Editing a nanobody against a DUF47 family protein

The surface this nanobody covers is a helical patch on a DUF47 family protein from an Acidobacteriota bacterium, largely nonpolar with charged residues around it. All structures and binding outcomes here come from computation, and none from measurement.

Target: MRVMPKAAAGRLLMFKLAVLPPAVATLAEIIEASSRALVKAVEAMAEGDHVMEHLIEINRLEDEADRVNRQALAELFDTEKNAIELIKLKEIYEILESATDLCEDAANVIESVVVKNA

Starting nanobody: QVQLVETGGGLVQAGGSLRLSCAASGNVGKIDIMGWYRQAPGKQRELVAAILENGITVYADSVQGRFTISRDNAKNAVYLQMNSLTPEDTAVYFCNAFRVNENPKPTLNQYWGQGTQVTVSS

Numbering is sequential along each chain, without an antibody numbering scheme. At the start, the binder's framework and CDR3 cover the target stretch from Arg36 to Ala46. CDR2 reaches target Leu38 and Val39 as well as a second stretch, Leu102 to Asn117, whose far end meets CDR1 and CDR3. Each design is made from, and compared with, the best so far, called the working design.

1. P106K/L108F is expected to leave binding about as it is. In CDR3, Pro106 rests against target Lys116, while the new lysine finds no lasting partner. Phe108 keeps the leucine's contact with target Val113 but gives up the packing and backbone hydrogen bond with target Asn117. These contacts appear dispensable here, and neither edit is kept.

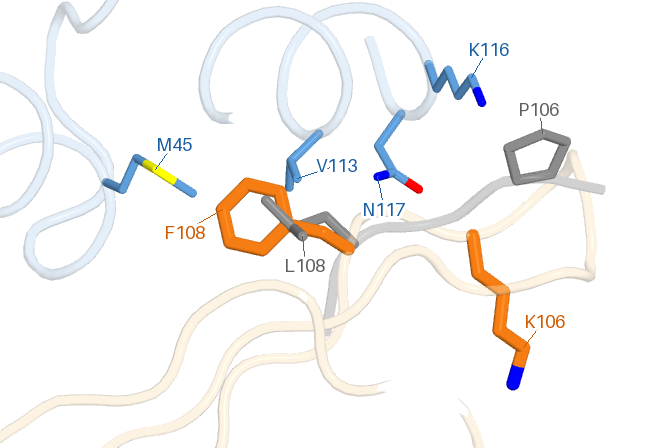
P106K/L108F near target Val113, Lys116 and Asn117, with old side chains gray, new ones orange and target residues blue. Each close-up shows one of several predicted models, with close polar atoms joined by dashes; a bond that most other predictions lack is treated as absent in the text.

2. The predicted affinity with L52M/P106S roughly equals that of the working design. In CDR2, Leu52 lies against target Ala106 and Val109, and the longer, still nonpolar methionine also reaches target Ile110. Binder Ile33 and Phe98 gain nonpolar contacts too. However, Ser106 lets go of target Lys116, and binder Leu108 loses target Val113 and Asn117. Gains and losses may cancel, and the working design stands.

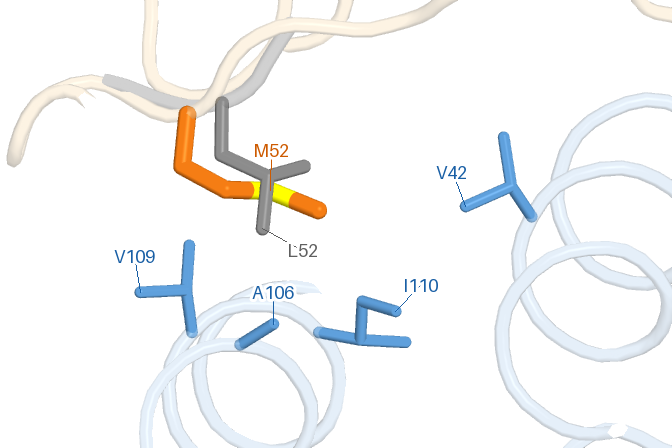
L52M beside target Ala106, Val109 and Ile110.

3. With D32Y, modelled binding stays essentially unchanged. This CDR1 residue touches target Val113 as either aspartate or tyrosine, and the tyrosine adds a hydrogen bond to target Lys116. A bond to a flexible lysine may be worth little when water can do the same job. Asp32 stays.

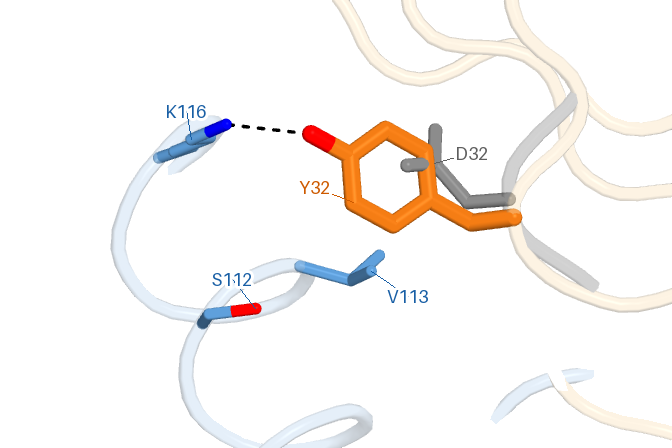
D32Y with target Ser112, Val113 and Lys116.

4. The computed outcome of T107H is no real change in target engagement. Threonine and histidine at this CDR3 position both just graze target Asn117, so the side chain probably has little to do at the interface. The edit is dropped.

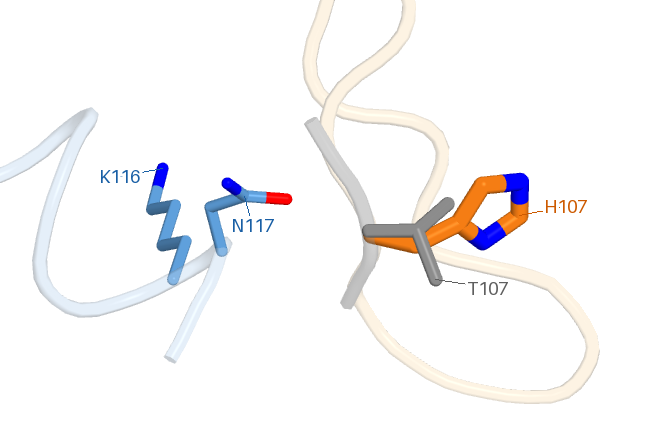
T107H near target Lys116 and Asn117.

5. Relative to the working design, L108V is predicted to favor complex formation. Leu108 contacts target Val113 and Asn117, with a backbone hydrogen bond to the latter. Valine loses that bond but keeps both packing contacts and adds target Lys116. The shorter, branched side chain may let CDR3 settle more snugly against the end of the helix. L108V enters the working design.

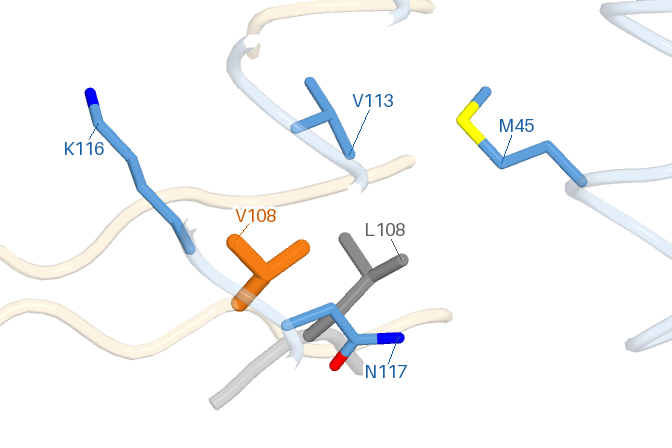
L108V among target Val113, Lys116 and Asn117.

6. L52I/N96Y is expected to weaken binding greatly. Leu52 normally sits on target Ala106 and Val109, and Asn96, at the base of CDR3, only brushes target Ala46. The variant yields no reliable bound structure, so its contacts cannot be read. Isoleucine's branching could fit poorly, or tyrosine could crowd the loop's base, but the pair cannot be separated. Both are discarded.

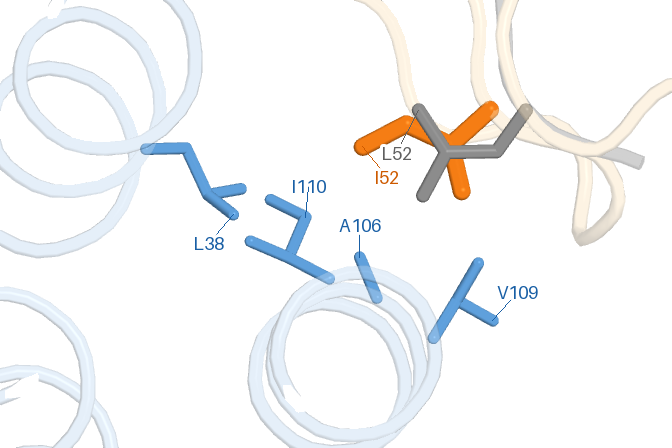
L52I with target Leu38, Ala106, Val109 and Ile110.

7. The predicted affinity with N96K/F98Y trails far behind that of the working design. Phe98 in CDR3 covers target Met45, Ala46 and Val113, with Asn96 at the margin of that patch. The edits bring a charge and a hydroxyl toward nonpolar surface, and either could be costly to bury. With no dependable model of the complex, that remains a guess. Neither is kept.

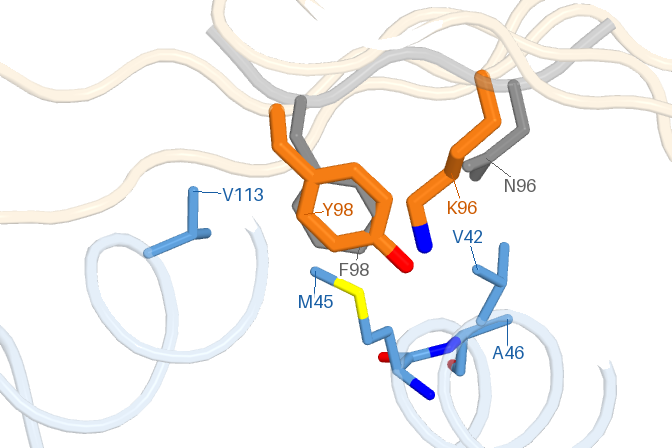
N96K/F98Y near target Val42, Met45, Ala46 and Val113.

8. With P106D, computed binding holds about level. Pro106 now only skims target Lys116, and aspartate makes no stable contact despite its complementary charge. CDR3 rearranges: binder Glu102 loses its salt bridge to target Lys116, and Val108 leaves target Lys116 and Asn117. In exchange, binder Arg99 and Asn101 form backbone hydrogen bonds to target Asn117, and binder Asn109 packs against it. The trade looks even, and proline stays.

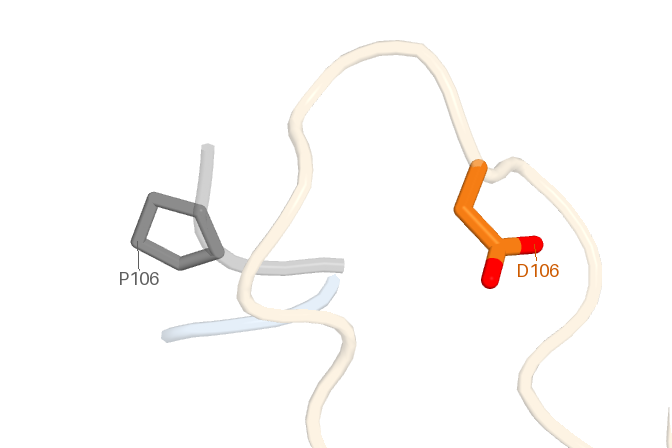
P106D, with the old binder laid onto the new pose and no target residue close enough to draw.

9. The modelled outcome of F98M is a large loss in target engagement. Methionine still touches target Met45 and Ala46 but misses Val113, and binder Val108 loses target Lys116. A broad, rigid ring probably fills the space between the two target stretches and supports CDR3 better than a flexible chain does. Phe98 is retained.

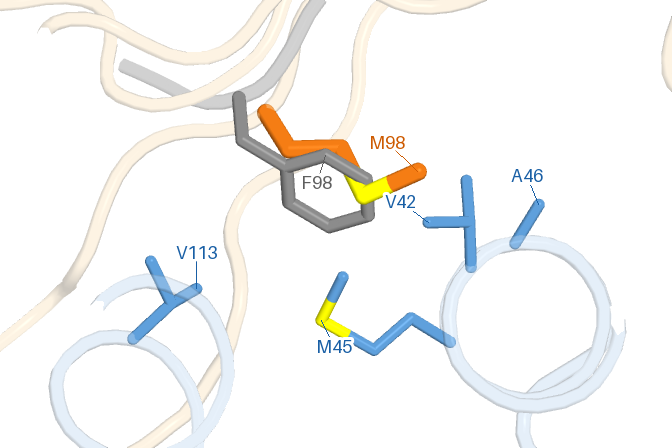
F98M facing target Val42, Met45, Ala46 and Val113.

10. Relative to the working design, I33W/Q110I is predicted to strongly disfavor complex formation. Ile33 in CDR1 sits against target Met45 and Val109, where tryptophan may be too large. Gln110 in CDR3 packs against target Ala46 and hydrogen bonds to its backbone, a bond an isoleucine side chain cannot make. No trustworthy pose emerges to distinguish these explanations, and both edits are dropped.

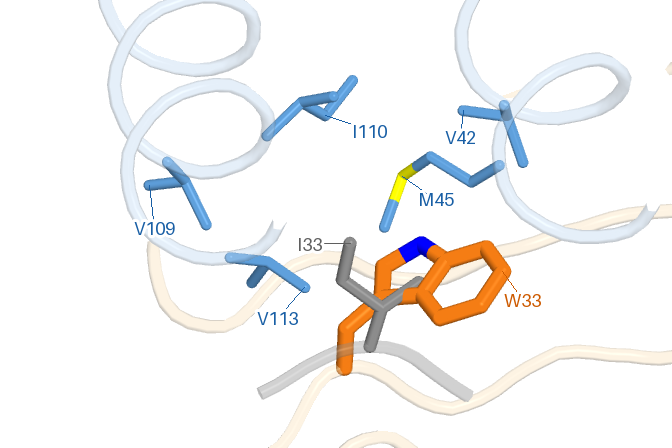
I33W with target Val42, Met45, Val109, Ile110 and Val113.

11. V28I/N109Y is expected to improve binding. Neither position 28 in CDR1 nor position 109 in CDR3 has a persistent target contact, before or after, so the contacts do not explain the gain. An effect on loop shape is possible, though neither edit can be credited alone. Both join L108V in the working design.

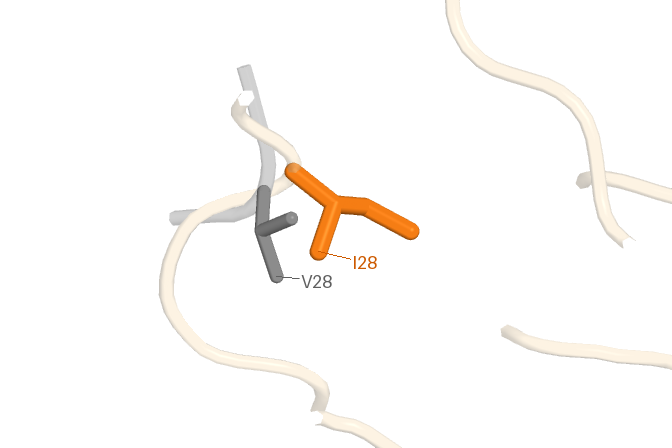
V28I, with no target residue close enough to draw.

12. The predicted affinity with E102I falls far below that of the working design. Glu102 in CDR3 lies along target Lys116 and forms a salt bridge with it. Isoleucine has no charge and hardly reaches the lysine. Losing the pairing is a plausible cause, although design 8 lost it without penalty while gaining other bonds. Glu102 stays.

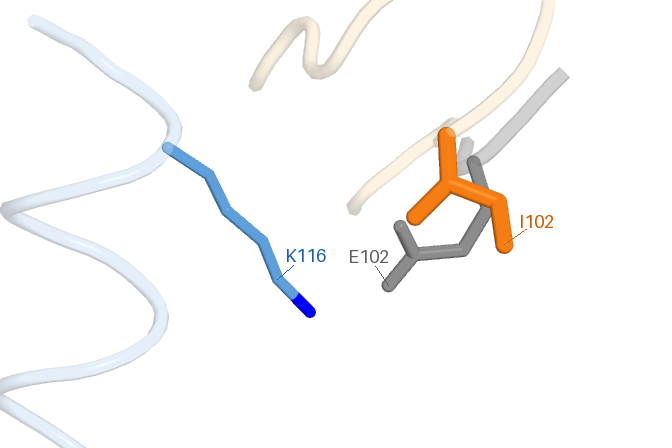
E102I near target Lys116.

13. With L52R, modelled binding deteriorates sharply. The edit replaces the leucine over target Ala106 and Val109 with a long, charged side chain, and no convincing complex is found. Since methionine was tolerated in design 2, charge on this nonpolar patch is a likelier problem than extra length alone. Leu52 is retained.

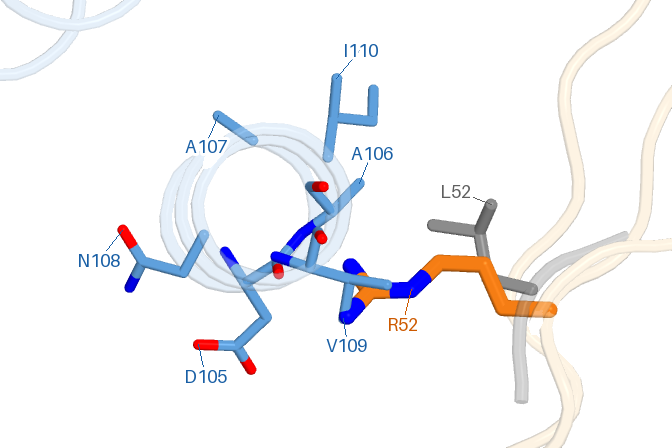
L52R laid onto the earlier design's pose, with target Asp105, Ala106, Val109 and Ile110.

14. The computed outcome of E102Y is a large loss in target engagement. Tyrosine packs against target Lys116 and hydrogen bonds to it, but the glutamate's salt bridge is gone. Taken with E102I, this suggests that the negative charge is what counts, and that a neutral contact is a poor substitute. The edit is discarded.

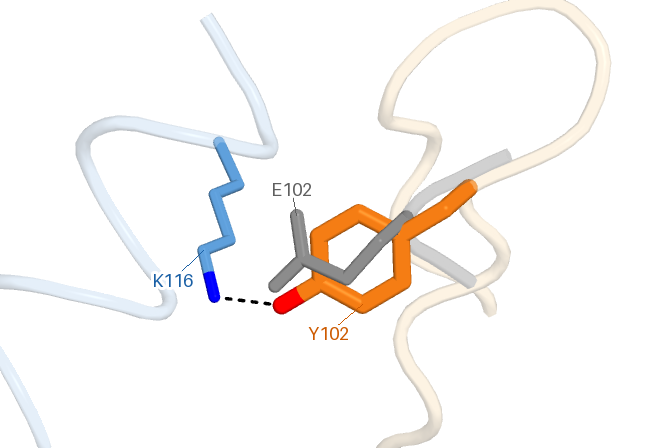
E102Y beside target Lys116.

15. P106D, now on the working design that includes V28I/N109Y, is predicted to disfavor complex formation. Proline contacts target Lys116, whereas aspartate has no regular partner. Binder Glu102 again loses its salt bridge, and Val108 leaves target Val113 and Lys116. Binder Ile33 and Phe98 pick up target Val113, and Arg99 makes a backbone hydrogen bond to target Asn117. The compensation seems less complete than in design 8, a reminder that an edit depends on its background. Pro106 stays.

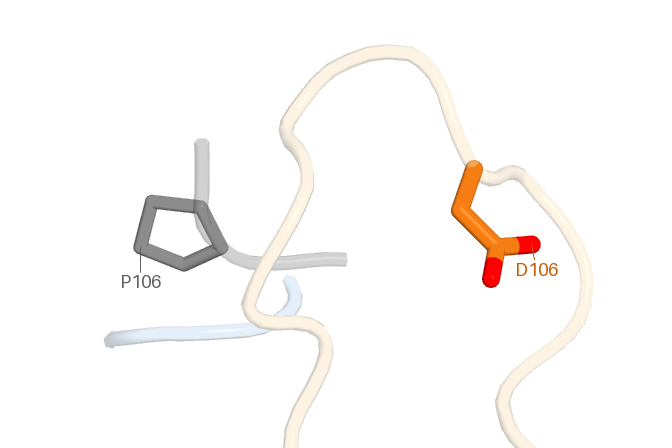
P106D, with the old binder laid onto the new pose and the target too distant to draw.

16. V58I is expected to improve binding. This CDR2 residue contacts target Leu38 and Val39 both before and after. Isoleucine keeps valine's branching and adds one carbon, which probably fills the same nonpolar site more completely. V58I is carried into the working design.

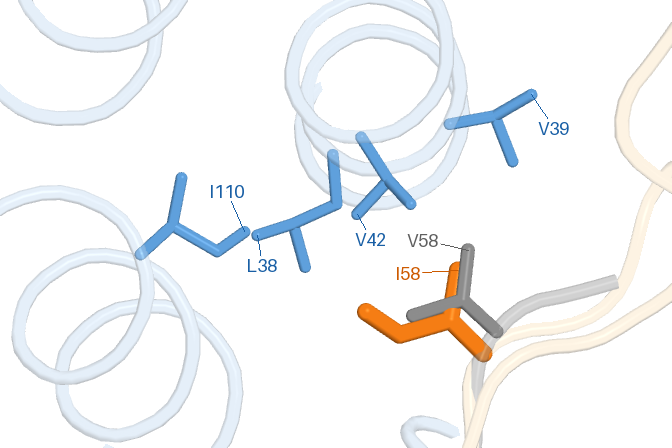
V58I against target Leu38 and Val39, with Val42 and Ile110 nearby.

17. The predicted affinity with N96L/V100I is far lower than that of the working design. In CDR3, Leu96 barely meets target Ala46, like the asparagine, while Ile100 adds target Val113 to valine's contact with Lys116. The framework contacts shift as well: binder Tyr37 trades its hydrogen bond to the backbone of target Val42 for one to target Glu47, and binder Trp112 loses target Ala46. That disturbance may outweigh the added packing, though either edit could cause it. Neither is kept.

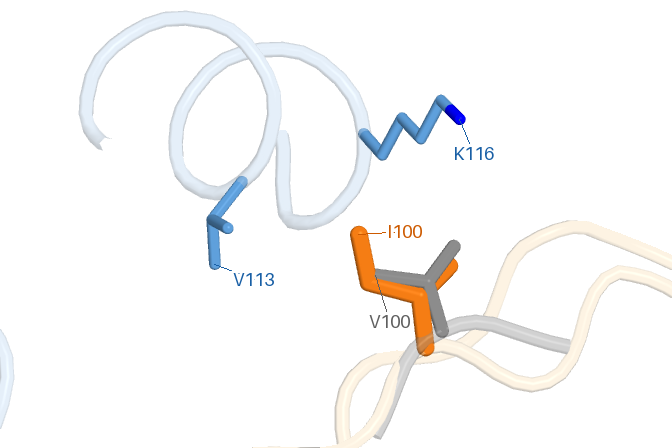
V100I with target Val113 and Lys116.

18. With I56M, modelled binding deteriorates. Both side chains at this CDR2 position touch target Leu102, Asp105 and Ala106, so the contacts alone give no reason. Methionine may pay more to be held still than the compact, branched isoleucine does. Ile56 stays.

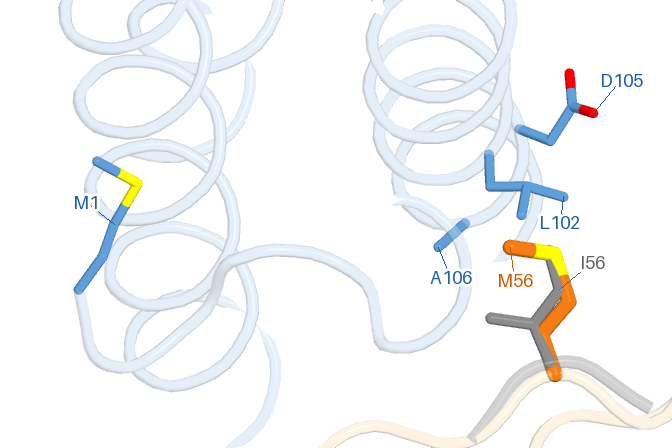
I56M near target Leu102, Asp105 and Ala106.

19. The computed outcome of E53P is little or no change in target engagement. Glu53 in CDR2 only grazes target Val109, whereas proline packs against it, and binder Ile33 gains target Ile110. The extra contacts bring no clear benefit, and the edit is not adopted.

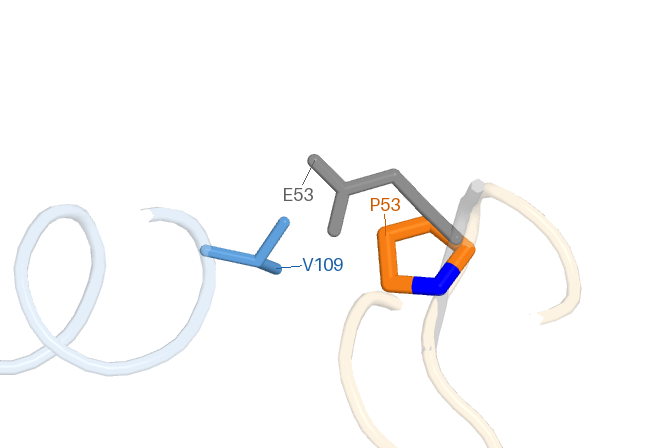
E53P beside target Val109.

The best design overall is design 16, which carries V28I/V58I/L108V/N109Y. It has a confidently modelled interface and is predicted to bind far better than the starting nanobody.

Final sequence: QVQLVETGGGLVQAGGSLRLSCAASGNIGKIDIMGWYRQAPGKQRELVAAILENGITIYADSVQGRFTISRDNAKNAVYLQMNSLTPEDTAVYFCNAFRVNENPKPTVYQYWGQGTQVTVSS

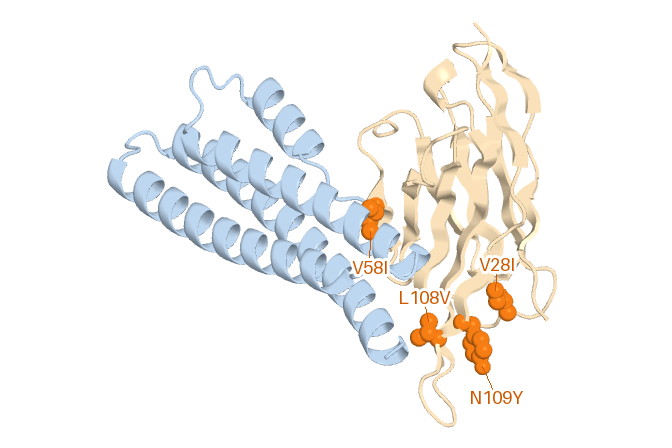
The final complex, with the target pale blue, the binder pale orange and side chains that differ from the start as orange spheres.

For this target, the predictions favor closely fitted nonpolar side chains on the helices. In CDR2, that means Ile58 on target Leu38 and Val39, Ile56 on target Leu102 through Ala106, and leucine, or perhaps methionine, at 52 over target Ala106 and Val109. In CDR3, they favor the ring of Phe98 on target Met45 and Ala46, a compact Val108 by target Val113, Lys116 and Asn117, and acidic Glu102 opposite target Lys116, with Pro106 probably helping to position the loop. Ile28 and Tyr109 are favored as a pair, without an evident contact.

Polar interactions surround this packing in the final model. Binder Tyr37 and Gln110 hydrogen bond to the target backbone at Val42 and Ala46, binder Asp61 and Arg45 pair with target Arg36 and Glu47, and binder Gly55 and Thr57 hydrogen bond to target Met1. None of these was edited alone.

The predictions argue against arginine at binder position 52, methionine at 56 or 98, and neutral replacements for Glu102. Changing Asn96 also looks risky, as does I33W/Q110I, although that evidence comes only from paired edits. They reward fit and the pairing with target Lys116 more reliably than simply adding contacts.